Side-chain substitutions in a nanobody against a hemimethylated DNA-binding domain

The target is a bacterial hemimethylated DNA-binding domain-containing protein. The site combines strands bearing acidic and nonpolar side chains with neighboring loops and helical segments.

Target sequence: MSGSIGSSNGQSRDGSGAEARALFSPGQLIHHRLFDYRGVIVDVDATCQASEEWYERVARSRPPRDQPWYHVLVHGATHMTYVAQRNLEPDESGQPIAHPLLDHFFSVFREGRYETGDPVN

The binder is a nanobody of 119 residues, with three binding loops, CDR1 to CDR3, on a supporting framework.

Starting sequence: QVQLQESGGGLVQAGGSLRLSCAASGFSFSAHPMGWYRQAPGKEREFVAWIFSNGNTRYADSVKGRFTISRDNAKNTVYLQMNSLKPEDTAVYYCARIPDSPSEPALYWGQGTQVTVSS

The predicted pose of the binder on its target:
Amino acid sequence: MSGSIGSSNGQSRDGSGAEARALFSPGQLIHHRLFDYRGVIVDVDATCQASEEWYERVARSRPPRDQPWYHVLVHGATHMTYVAQRNLEPDESGQPIAHPLLDHFFSVFREGRYETGDPVN
Amino acid sequence: QVQLQESGGGLVQAGGSLRLSCAASGFSFSAHPMGWYRQAPGKEREFVAWIFSNGNTRYADSVKGRFTISRDNAKNTVYLQMNSLKPEDTAVYYCARIPDSPSEPALYWGQGTQVTVSS
């Protein structure tokens, strides 16, 4: 299940950061509030897993590291991004994502959402 | 300067095991999903496994139950444990990651390591 439990062992948390829950999940379409792109989530981390070096260099809006961060395949591109929950909102268009790796993560697009090929029949 | 370097391939009899390694550098490894792909002679490169930053995994049906992908974030290394190998697993195996820059190819590849399974 979530791996964050073990890593945060020790009651760590002042309640606000540790209580944050993922608002989005793999297969969900999202829109980036600041950079105005669409994408699909392929993975979620309970807290930022990027190195301090990456964060200092790349996370220019300085979003909280102690809240969920998402791996996103960017619509109309060949790359992915790593995005804090604060910067995301649900995609209202419901339209498919164009990305060359979609079918390596998902096999079905249904009702505005992508699903894996793993579910049991 | 993303770099991926696979190792651990070789010749093994059917039913045997091999463990592949991929040393990675040039990016924030712990935050990146990593994968393995393979290409048999005369065939297209095909997906084998992904491992996400949180440790969740995904496998191609043809290897499920026999192969295990894992990662060691402290060592910037991805592994593929291959058990119950079959001749059809013969291929060059490639470590892969998705770029985080828009102008790059869809996947970064290592040089590959050959796995040959004899009957």
């Amino acid at each position: 299940m979530s791996g964050s439990i073990g890593s945060s062992n020790g009651q760590s948390r002042d309640g606000s950061g540790a209580e944050a829950r993922a608002l989005f999940s793999p297969g969900q379409l999202i829109h980036h509030r600041l950079f105005d792109y669409r994408g699909v989530i392929v993975d979620v981390d309970a807290t930022c897993q990027a190195s301090e070096e990456w964060y200092e260099r790349v996370a220019r809006s300085r979003p909280p590291r102690d809240q969920p961060w998402y791996h996103v395949l960017v619509h109309g591109a060949t790359h992915m991004t790593y995005v804090a929950q604060r910067n995301l909102e649900p995609d209202e268009s419901g339209q498919p994502i164009a990305h060359p790796l979609l079918d390596h993560f998902f096999s079905v697009f249904r009702e505005g959402r992508y699903e894996t090929g793993d579910p049991v029949n | 300067q993303v770099q991926l370097q696979e190792s651990g391939g070789g010749l093994v009899q059917a039913g045997g095991s091999l463990r592949l390694s991929c040393a990675a550098s040039g990016f924030s490894f712990s935050a990146h999903p990593m994968g393995w792909y393979r290409q048999a002679p005369g065939k297209e490169r095909e997906f084998v496994a992904w491992i996400f930053s949180n440790g969740n995994t995904r496998y191609a049906d043809s290897v499920k139950g026999r192969f295990t992908i894992s990662r060691d974030n402290a060592k910037n290394t991805v592994y593929l444990q291959m058990n119950s190998l079959k001749p059809e697993d013969t291929a060059v195996y490639y470590c892969a990651r998705i770029p985080d820059s828009p102008s790059e190819p869809a996947l970064y590849w290592g040089q590959g390591t050959q796995v040959t399974v004899s009957s």

Residues are numbered sequentially along each chain, not by an antibody scheme. All structures are computed, and each change in binding is a model's assessment of the interface rather than a measurement. Each design is made from the best one so far, called the reference, and compared with it.

The first design, S28->D/P99->G, is predicted to bind more tightly than the starting nanobody. In CDR1, S28 hydrogen-bonds to the backbone of target S51 and rests against target W54. Aspartate keeps that bond, adds one to the S51 side chain, and lies against target A50 and S51. In CDR3, glycine gives up proline's packing on target H79 but retains the backbone hydrogen bond with target M80. Elsewhere, binder A31 loses contact with target Y82, and binder R58 loses its bond to the backbone of target F105. The added bond at position 28 may explain the gain, though neither substitution is tested alone. Both are carried forward.

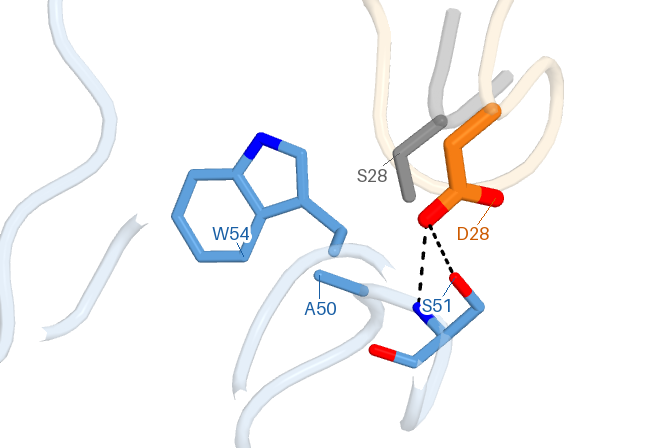
S28->D near target A50, S51 and W54, with the old side chain gray, the new one orange and target residues blue. In every panel, a dashed line is a polar contact in that particular model; the text goes by what most predictions agree on, which may be fewer bonds.

As for F52->Y/S53->G, the nanobody is expected to bind far worse. In the reference, these CDR2 residues have complementary jobs: F52 packs against target V42, D43 and F105, while S53 hydrogen-bonds to target D45 and H71 and touches Q49. The variant cannot be placed reliably on the target. Adding a hydroxyl in largely nonpolar surroundings and removing one from polar partners could both be costly.

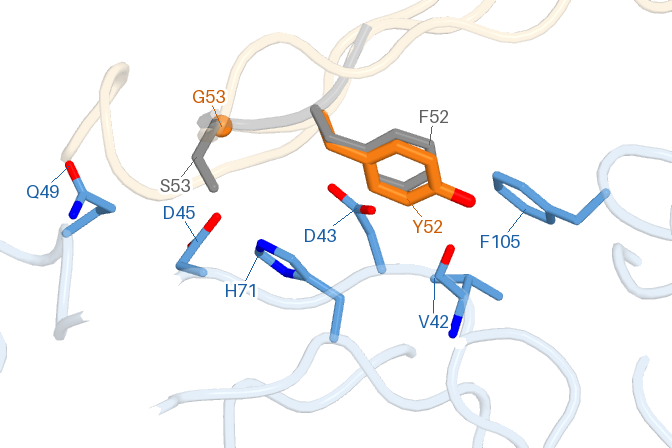
F52->Y/S53->G laid onto the reference pose, with target V42, D43, D45, Q49, H71 and F105.

With S30->T/F52->Q, predicted binding deteriorates sharply, and no dependable complex emerges. Binder S30 hydrogen-bonds to the backbone of target Q49, which threonine could in principle still do. Glutamine is the more drastic change, replacing the ring against target V42 and F105 with a flexible amide. It is the likelier cause, although the pair leaves that unproven.

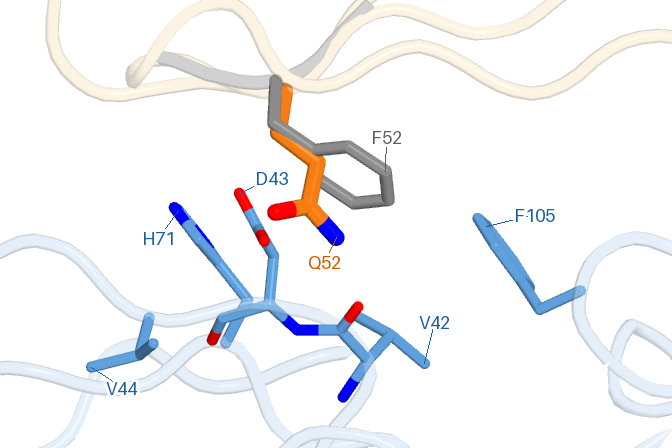
F52->Q laid onto the reference pose, among target V42, D43, V44, H71 and F105.

The model suggests that N54->S/A106->P leaves the nanobody binding much less tightly. Binder N54 hydrogen-bonds to target D43 and the backbone of V44, whereas binder A106 only grazes target T78 and L101. Serine shortens a polar side chain and proline restricts the CDR3 backbone, but without a trustworthy pose the contacts cannot tell these effects apart.

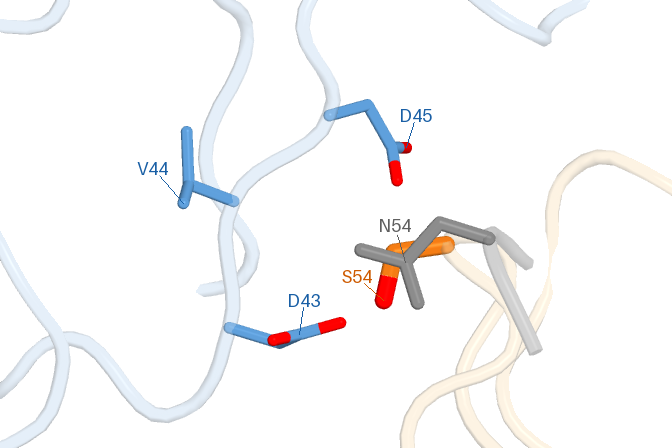
N54->S laid onto the reference pose, beside target D43, V44 and D45.

As for D28->Y/R58->K, modelled binding ends up far worse. Tyrosine lies against target W54 but forfeits both hydrogen bonds to target S51. Lysine touches target F105, abandoning arginine's bond to the backbone of target V42 and its contact with target T116. Binder S53 also loses its bond to target H71. The new packing apparently does not repay the lost polar interactions.

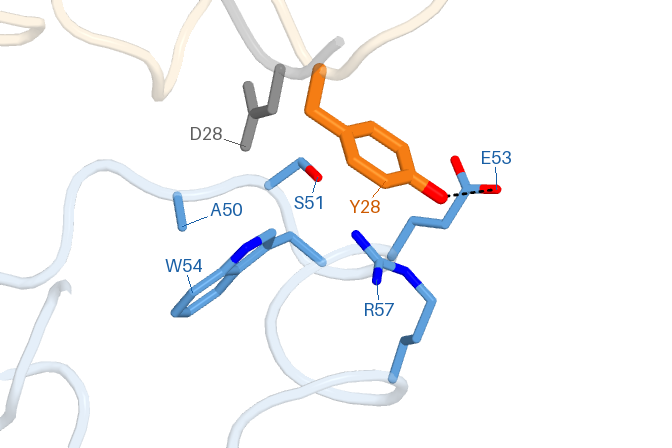
D28->Y with target A50, S51, E53, W54 and R57.

With L107->P alone, computed binding falls far below that of the reference. This CDR3 leucine normally packs against target L101, and the proline variant has no reliable placement. Proline both shortens the hydrophobic reach and constrains the backbone, so the loss may reflect packing, loop shape or both.

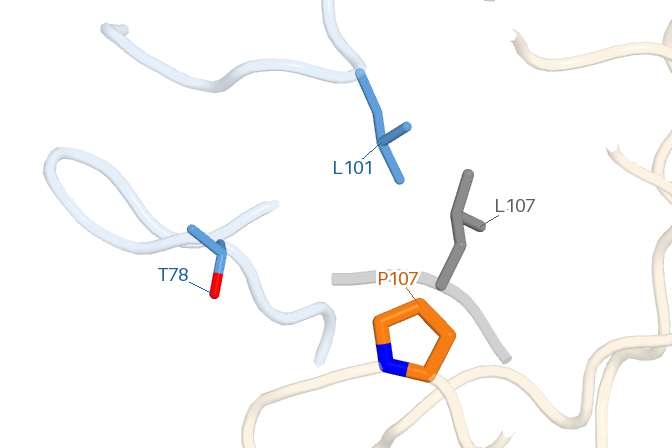
L107->P near target T78 and L101.

S101->L/L107->A is also predicted to leave the nanobody binding much less tightly. Binder S101 only brushes target H79, so leucine adds bulk where there is little contact to start with. Alanine at 107 removes most of the side chain that meets target L101. The pose is uncertain, but the result fits a need for leucine at 107, without excluding harm from the other substitution.

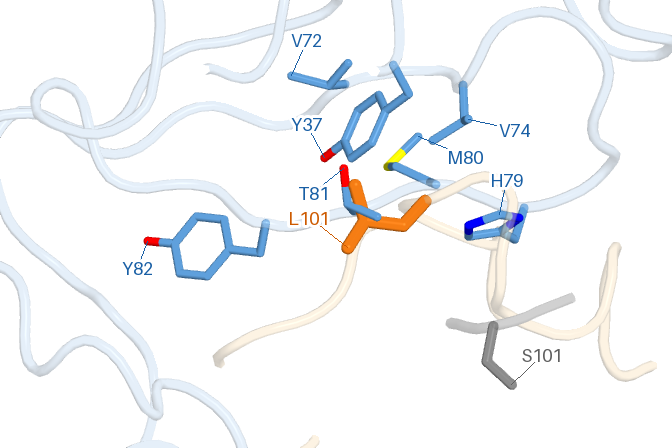
S101->L laid onto the reference pose, with nearby target residues including H79, M80, T81 and Y82.

As for P102->A, the nanobody ends up binding worse in the prediction. The proline ring rests on target H79, while alanine makes a backbone hydrogen bond to that histidine instead. The bond from binder S53 to target H71 also disappears. Proline's packing, and perhaps its stiffening of CDR3, seems worth more than the replacement bond.

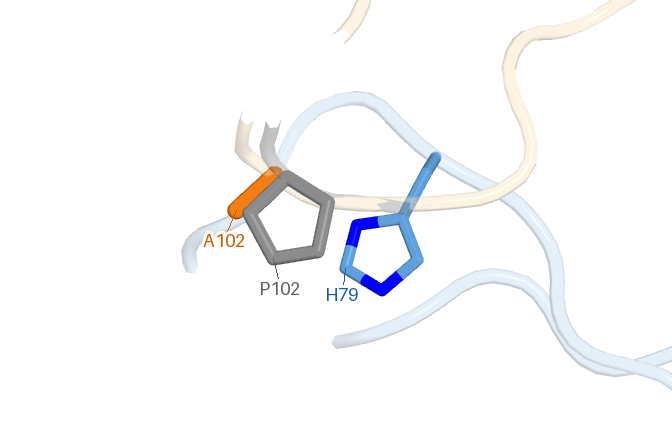
P102->A beside target H79.

With D100->S/A106->L, predicted binding improves over the reference. Alanine at 106 scarcely reaches target T78 and L101, but leucine packs against both and against target P100. Position 100 of the binder stays peripheral, with serine skimming target H79 and M80 as aspartate does, and now T81 too. Better coverage of a mostly nonpolar patch is a plausible explanation, though removing the charge may also help. This design becomes the reference.

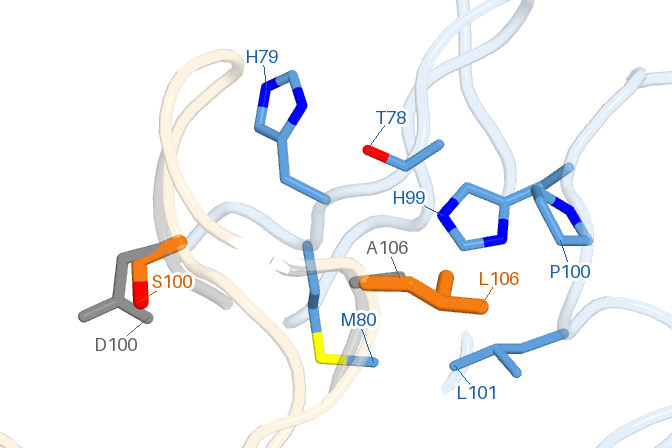
D100->S/A106->L with target T78, H79, M80, H99, P100 and L101.

D28->F/W50->Q is expected to leave binding much weaker, and the model finds no convincing complex. Phenylalanine cannot reproduce the side-chain hydrogen bonding of D28 to target S51, and glutamine lacks the broad aromatic face that binder W50 presents to target F105. Either loss could account for the result.

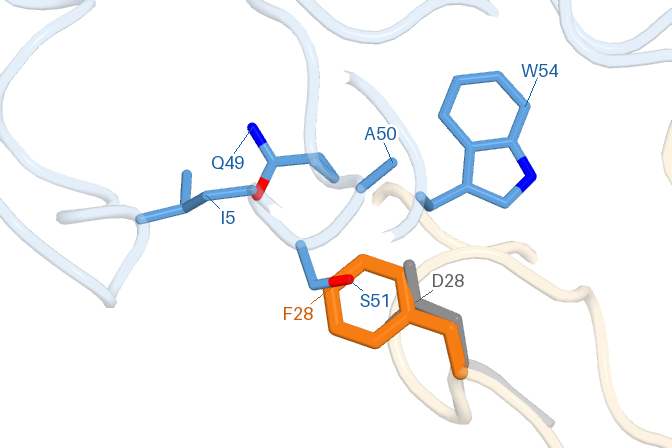
D28->F laid onto the reference pose, near target I5, Q49, A50, S51 and W54.

As for G99->E/S101->G, computed binding is far worse. Binder G99 pairs backbone to backbone with target M80, while binder S101 makes only glancing contact with target H79. Glutamate may crowd that close approach, and glycine at 101 may loosen the loop, but the pose is too uncertain to show either effect.

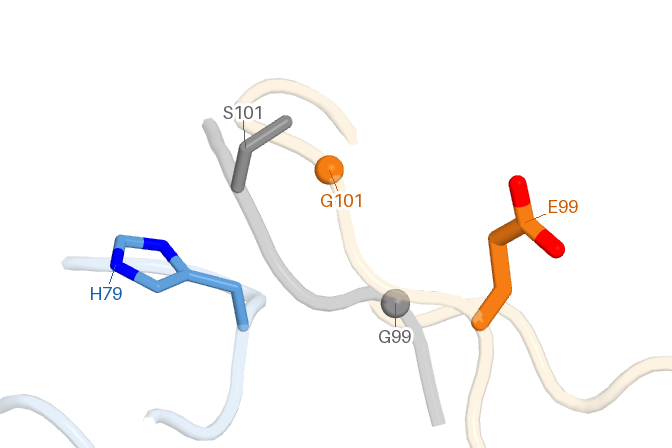
G99->E/S101->G near target H79.

With N54->S on its own, modelled binding improves, and the substitution joins the reference. Asparagine at this stage hydrogen-bonds to target D43, D45 and the backbone of V44. Serine keeps a bond to D43 and engages D45 through its own backbone, while binder I98 loses contact with target H79 and F105. These contacts do not readily explain the gain. The result does point to proline as the problem in N54->S/A106->P, although the reference has changed in between.

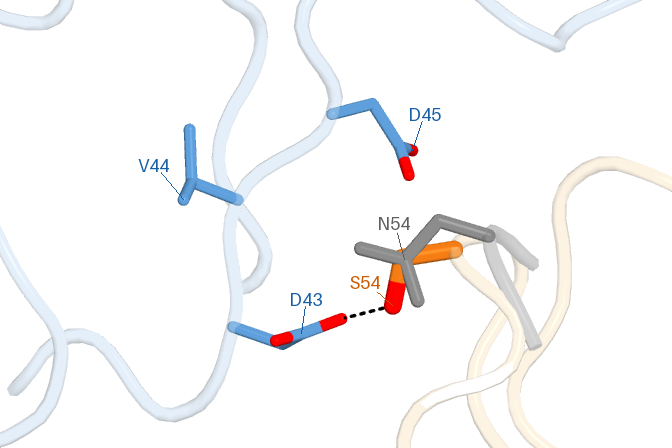
N54->S beside target D43, V44 and D45.

According to the model, N56->T/L106->Y leaves the nanobody binding much less tightly. Threonine preserves the hydrogen bond and packing of N56 with target D43, and tyrosine meets the same target residues as leucine: T78, P100 and L101. Binder F52 gains contact with target H71, while binder D28 stops packing against target S51. Such small differences do not explain so large a loss, and they show that keeping the same partners does not ensure an equally good fit.

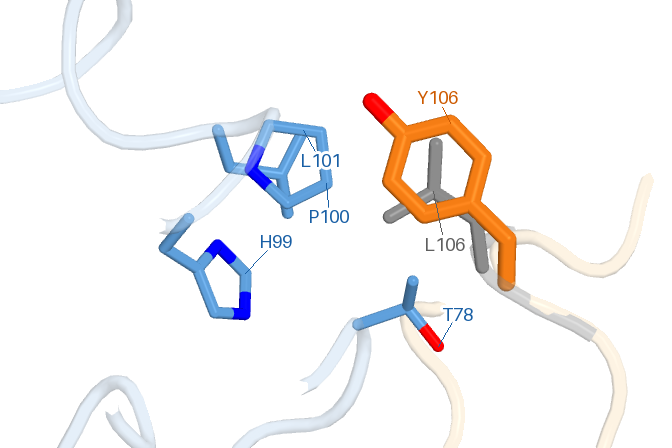
L106->Y with target T78, H99, P100 and L101.

As for D28->R, the nanobody is predicted to bind far worse. Arginine still lies against target A50 and S51 and finds a hydrogen bond to the backbone of target Q49. However, it loses both bonds to S51, along with the contact that aspartate makes with target W54 in the current reference. This single substitution suggests that a short hydrogen-bond acceptor suits the position much better than a long, positively charged donor.

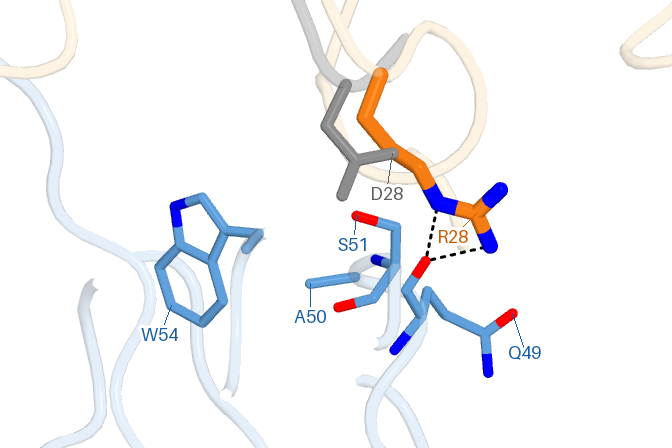
D28->R near target Q49, A50, S51 and W54.

With G99->I/S101->E, expected binding drops steeply, and the binder has no well-defined position. Isoleucine puts a branched side chain where the backbone bonds to target M80, and glutamate adds length and charge near target H79. Crowding at position 99 is again plausible but is not isolated.

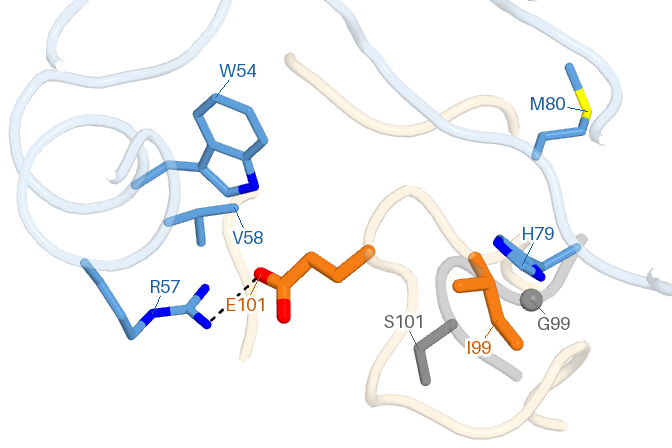
G99->I/S101->E with target W54, R57, V58, H79 and M80.

D28->F/P102->Y leaves predicted binding much weaker. Aromatic rings replace both the aspartate that bonds to target S51 and the proline that rests on target H79. The resulting pose is unreliable, but single substitutions have already shown both positions to be sensitive, so each may contribute.

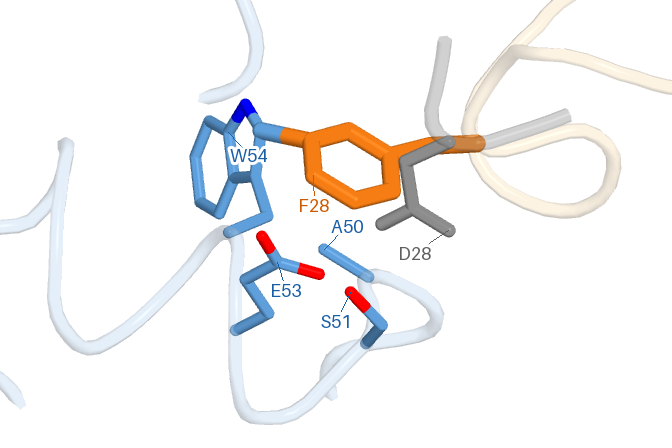
D28->F near target A50, S51, E53 and W54.

As for G99->L/S101->Y, modelled binding ends up far worse, with no credible arrangement of the complex. Two small binder residues beside target M80 and H79 become bulky. Charged and hydrophobic replacements for G99 have now fared alike, which suggests a need for glycine's size or flexibility, although position 101 changes in every case too.

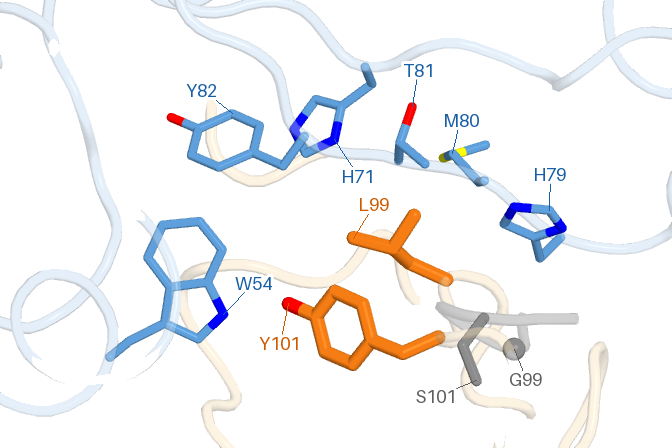
G99->L/S101->Y laid onto the reference pose, with target W54, H71, H79, M80, T81 and Y82.

With S53->T/S100->G, computed binding deteriorates greatly. Threonine retains a hydroxyl like the one S53 offers to target D45 and H71, but its extra methyl group may not fit there. Binder S100 touches target H79, M80 and T81 only lightly, so glycine might act through loop flexibility. The model gives no firm pose against which to check either idea.

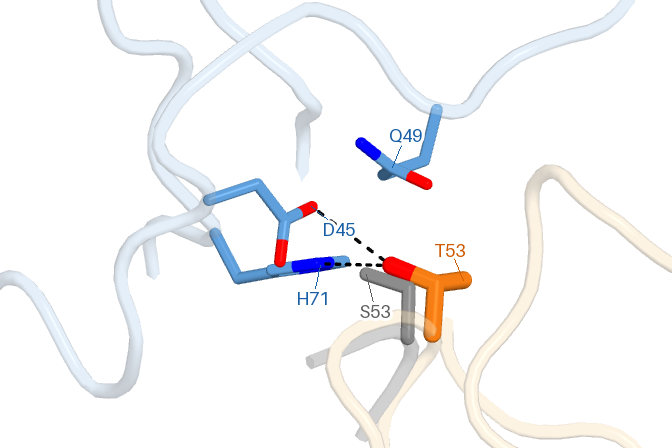
S53->T laid onto the reference pose, beside target D45, Q49 and H71.

P102->Q/L106->W is predicted to leave the nanobody binding much less tightly. Glutamine hardly reaches target H79, where proline packs. Tryptophan hydrogen-bonds to target T78 and lies against T78 and P100, but loses leucine's contact with target L101. Binder I98 regains contact with target H79, yet the gains seem insufficient to offset the lost packing.

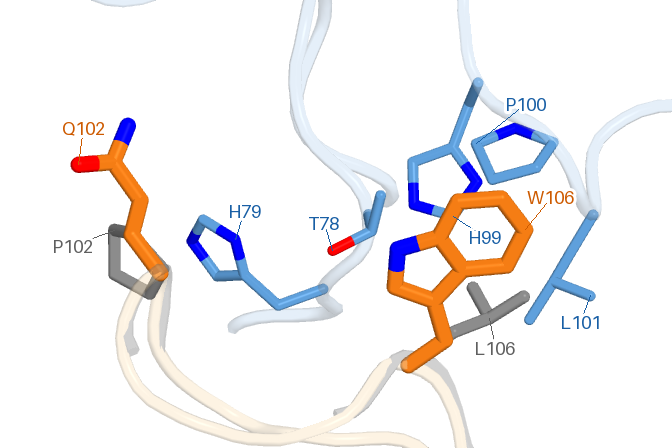
P102->Q/L106->W with target T78, H79, H99, P100 and L101.

The best design overall is S28->D/N54->S/P99->G/D100->S/A106->L. Its interface is modelled with confidence, and it is predicted to bind far better than the starting nanobody.

Final sequence: QVQLQESGGGLVQAGGSLRLSCAASGFDFSAHPMGWYRQAPGKEREFVAWIFSSGNTRYADSVKGRFTISRDNAKNTVYLQMNSLKPEDTAVYYCARIGSSPSEPLLYWGQGTQVTVSS

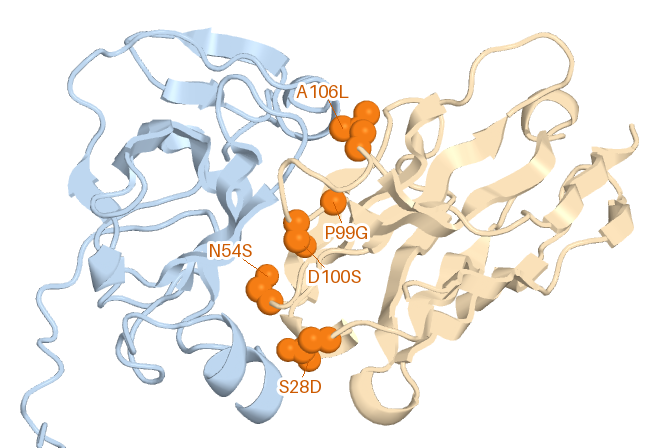
The final complex, with the target pale blue, the binder pale orange and side chains that differ from the start as orange spheres.

Against this target, the predictions favor short polar side chains at the hydrogen-bonding sites: aspartate at binder position 28 for target S51, and serines at 53 and 54 for target D43, D45 and H71, supported by binder N56. Beside them, the aromatic rings of binder W50 and F52 cover target F105, with F52 also reaching V42. In the framework, Y37 and F47 meet target H104 and K64 forms a salt bridge with target D118, though these positions are untested, as are the packing residues P33 and I98 of the binder.

In CDR3, the predictions favor glycine at 99 against the backbone of target M80, proline at 102 against target H79, and leucines at 106 and 107 around target L101. They argue most directly against arginine at 28, alanine at 102 and proline at 107. On the less certain evidence of paired substitutions, they also discourage aromatic rings at 28 or 106, proline at 106, more polar replacements at 50 or 52, changes to S53, and added bulk at 99 and 101.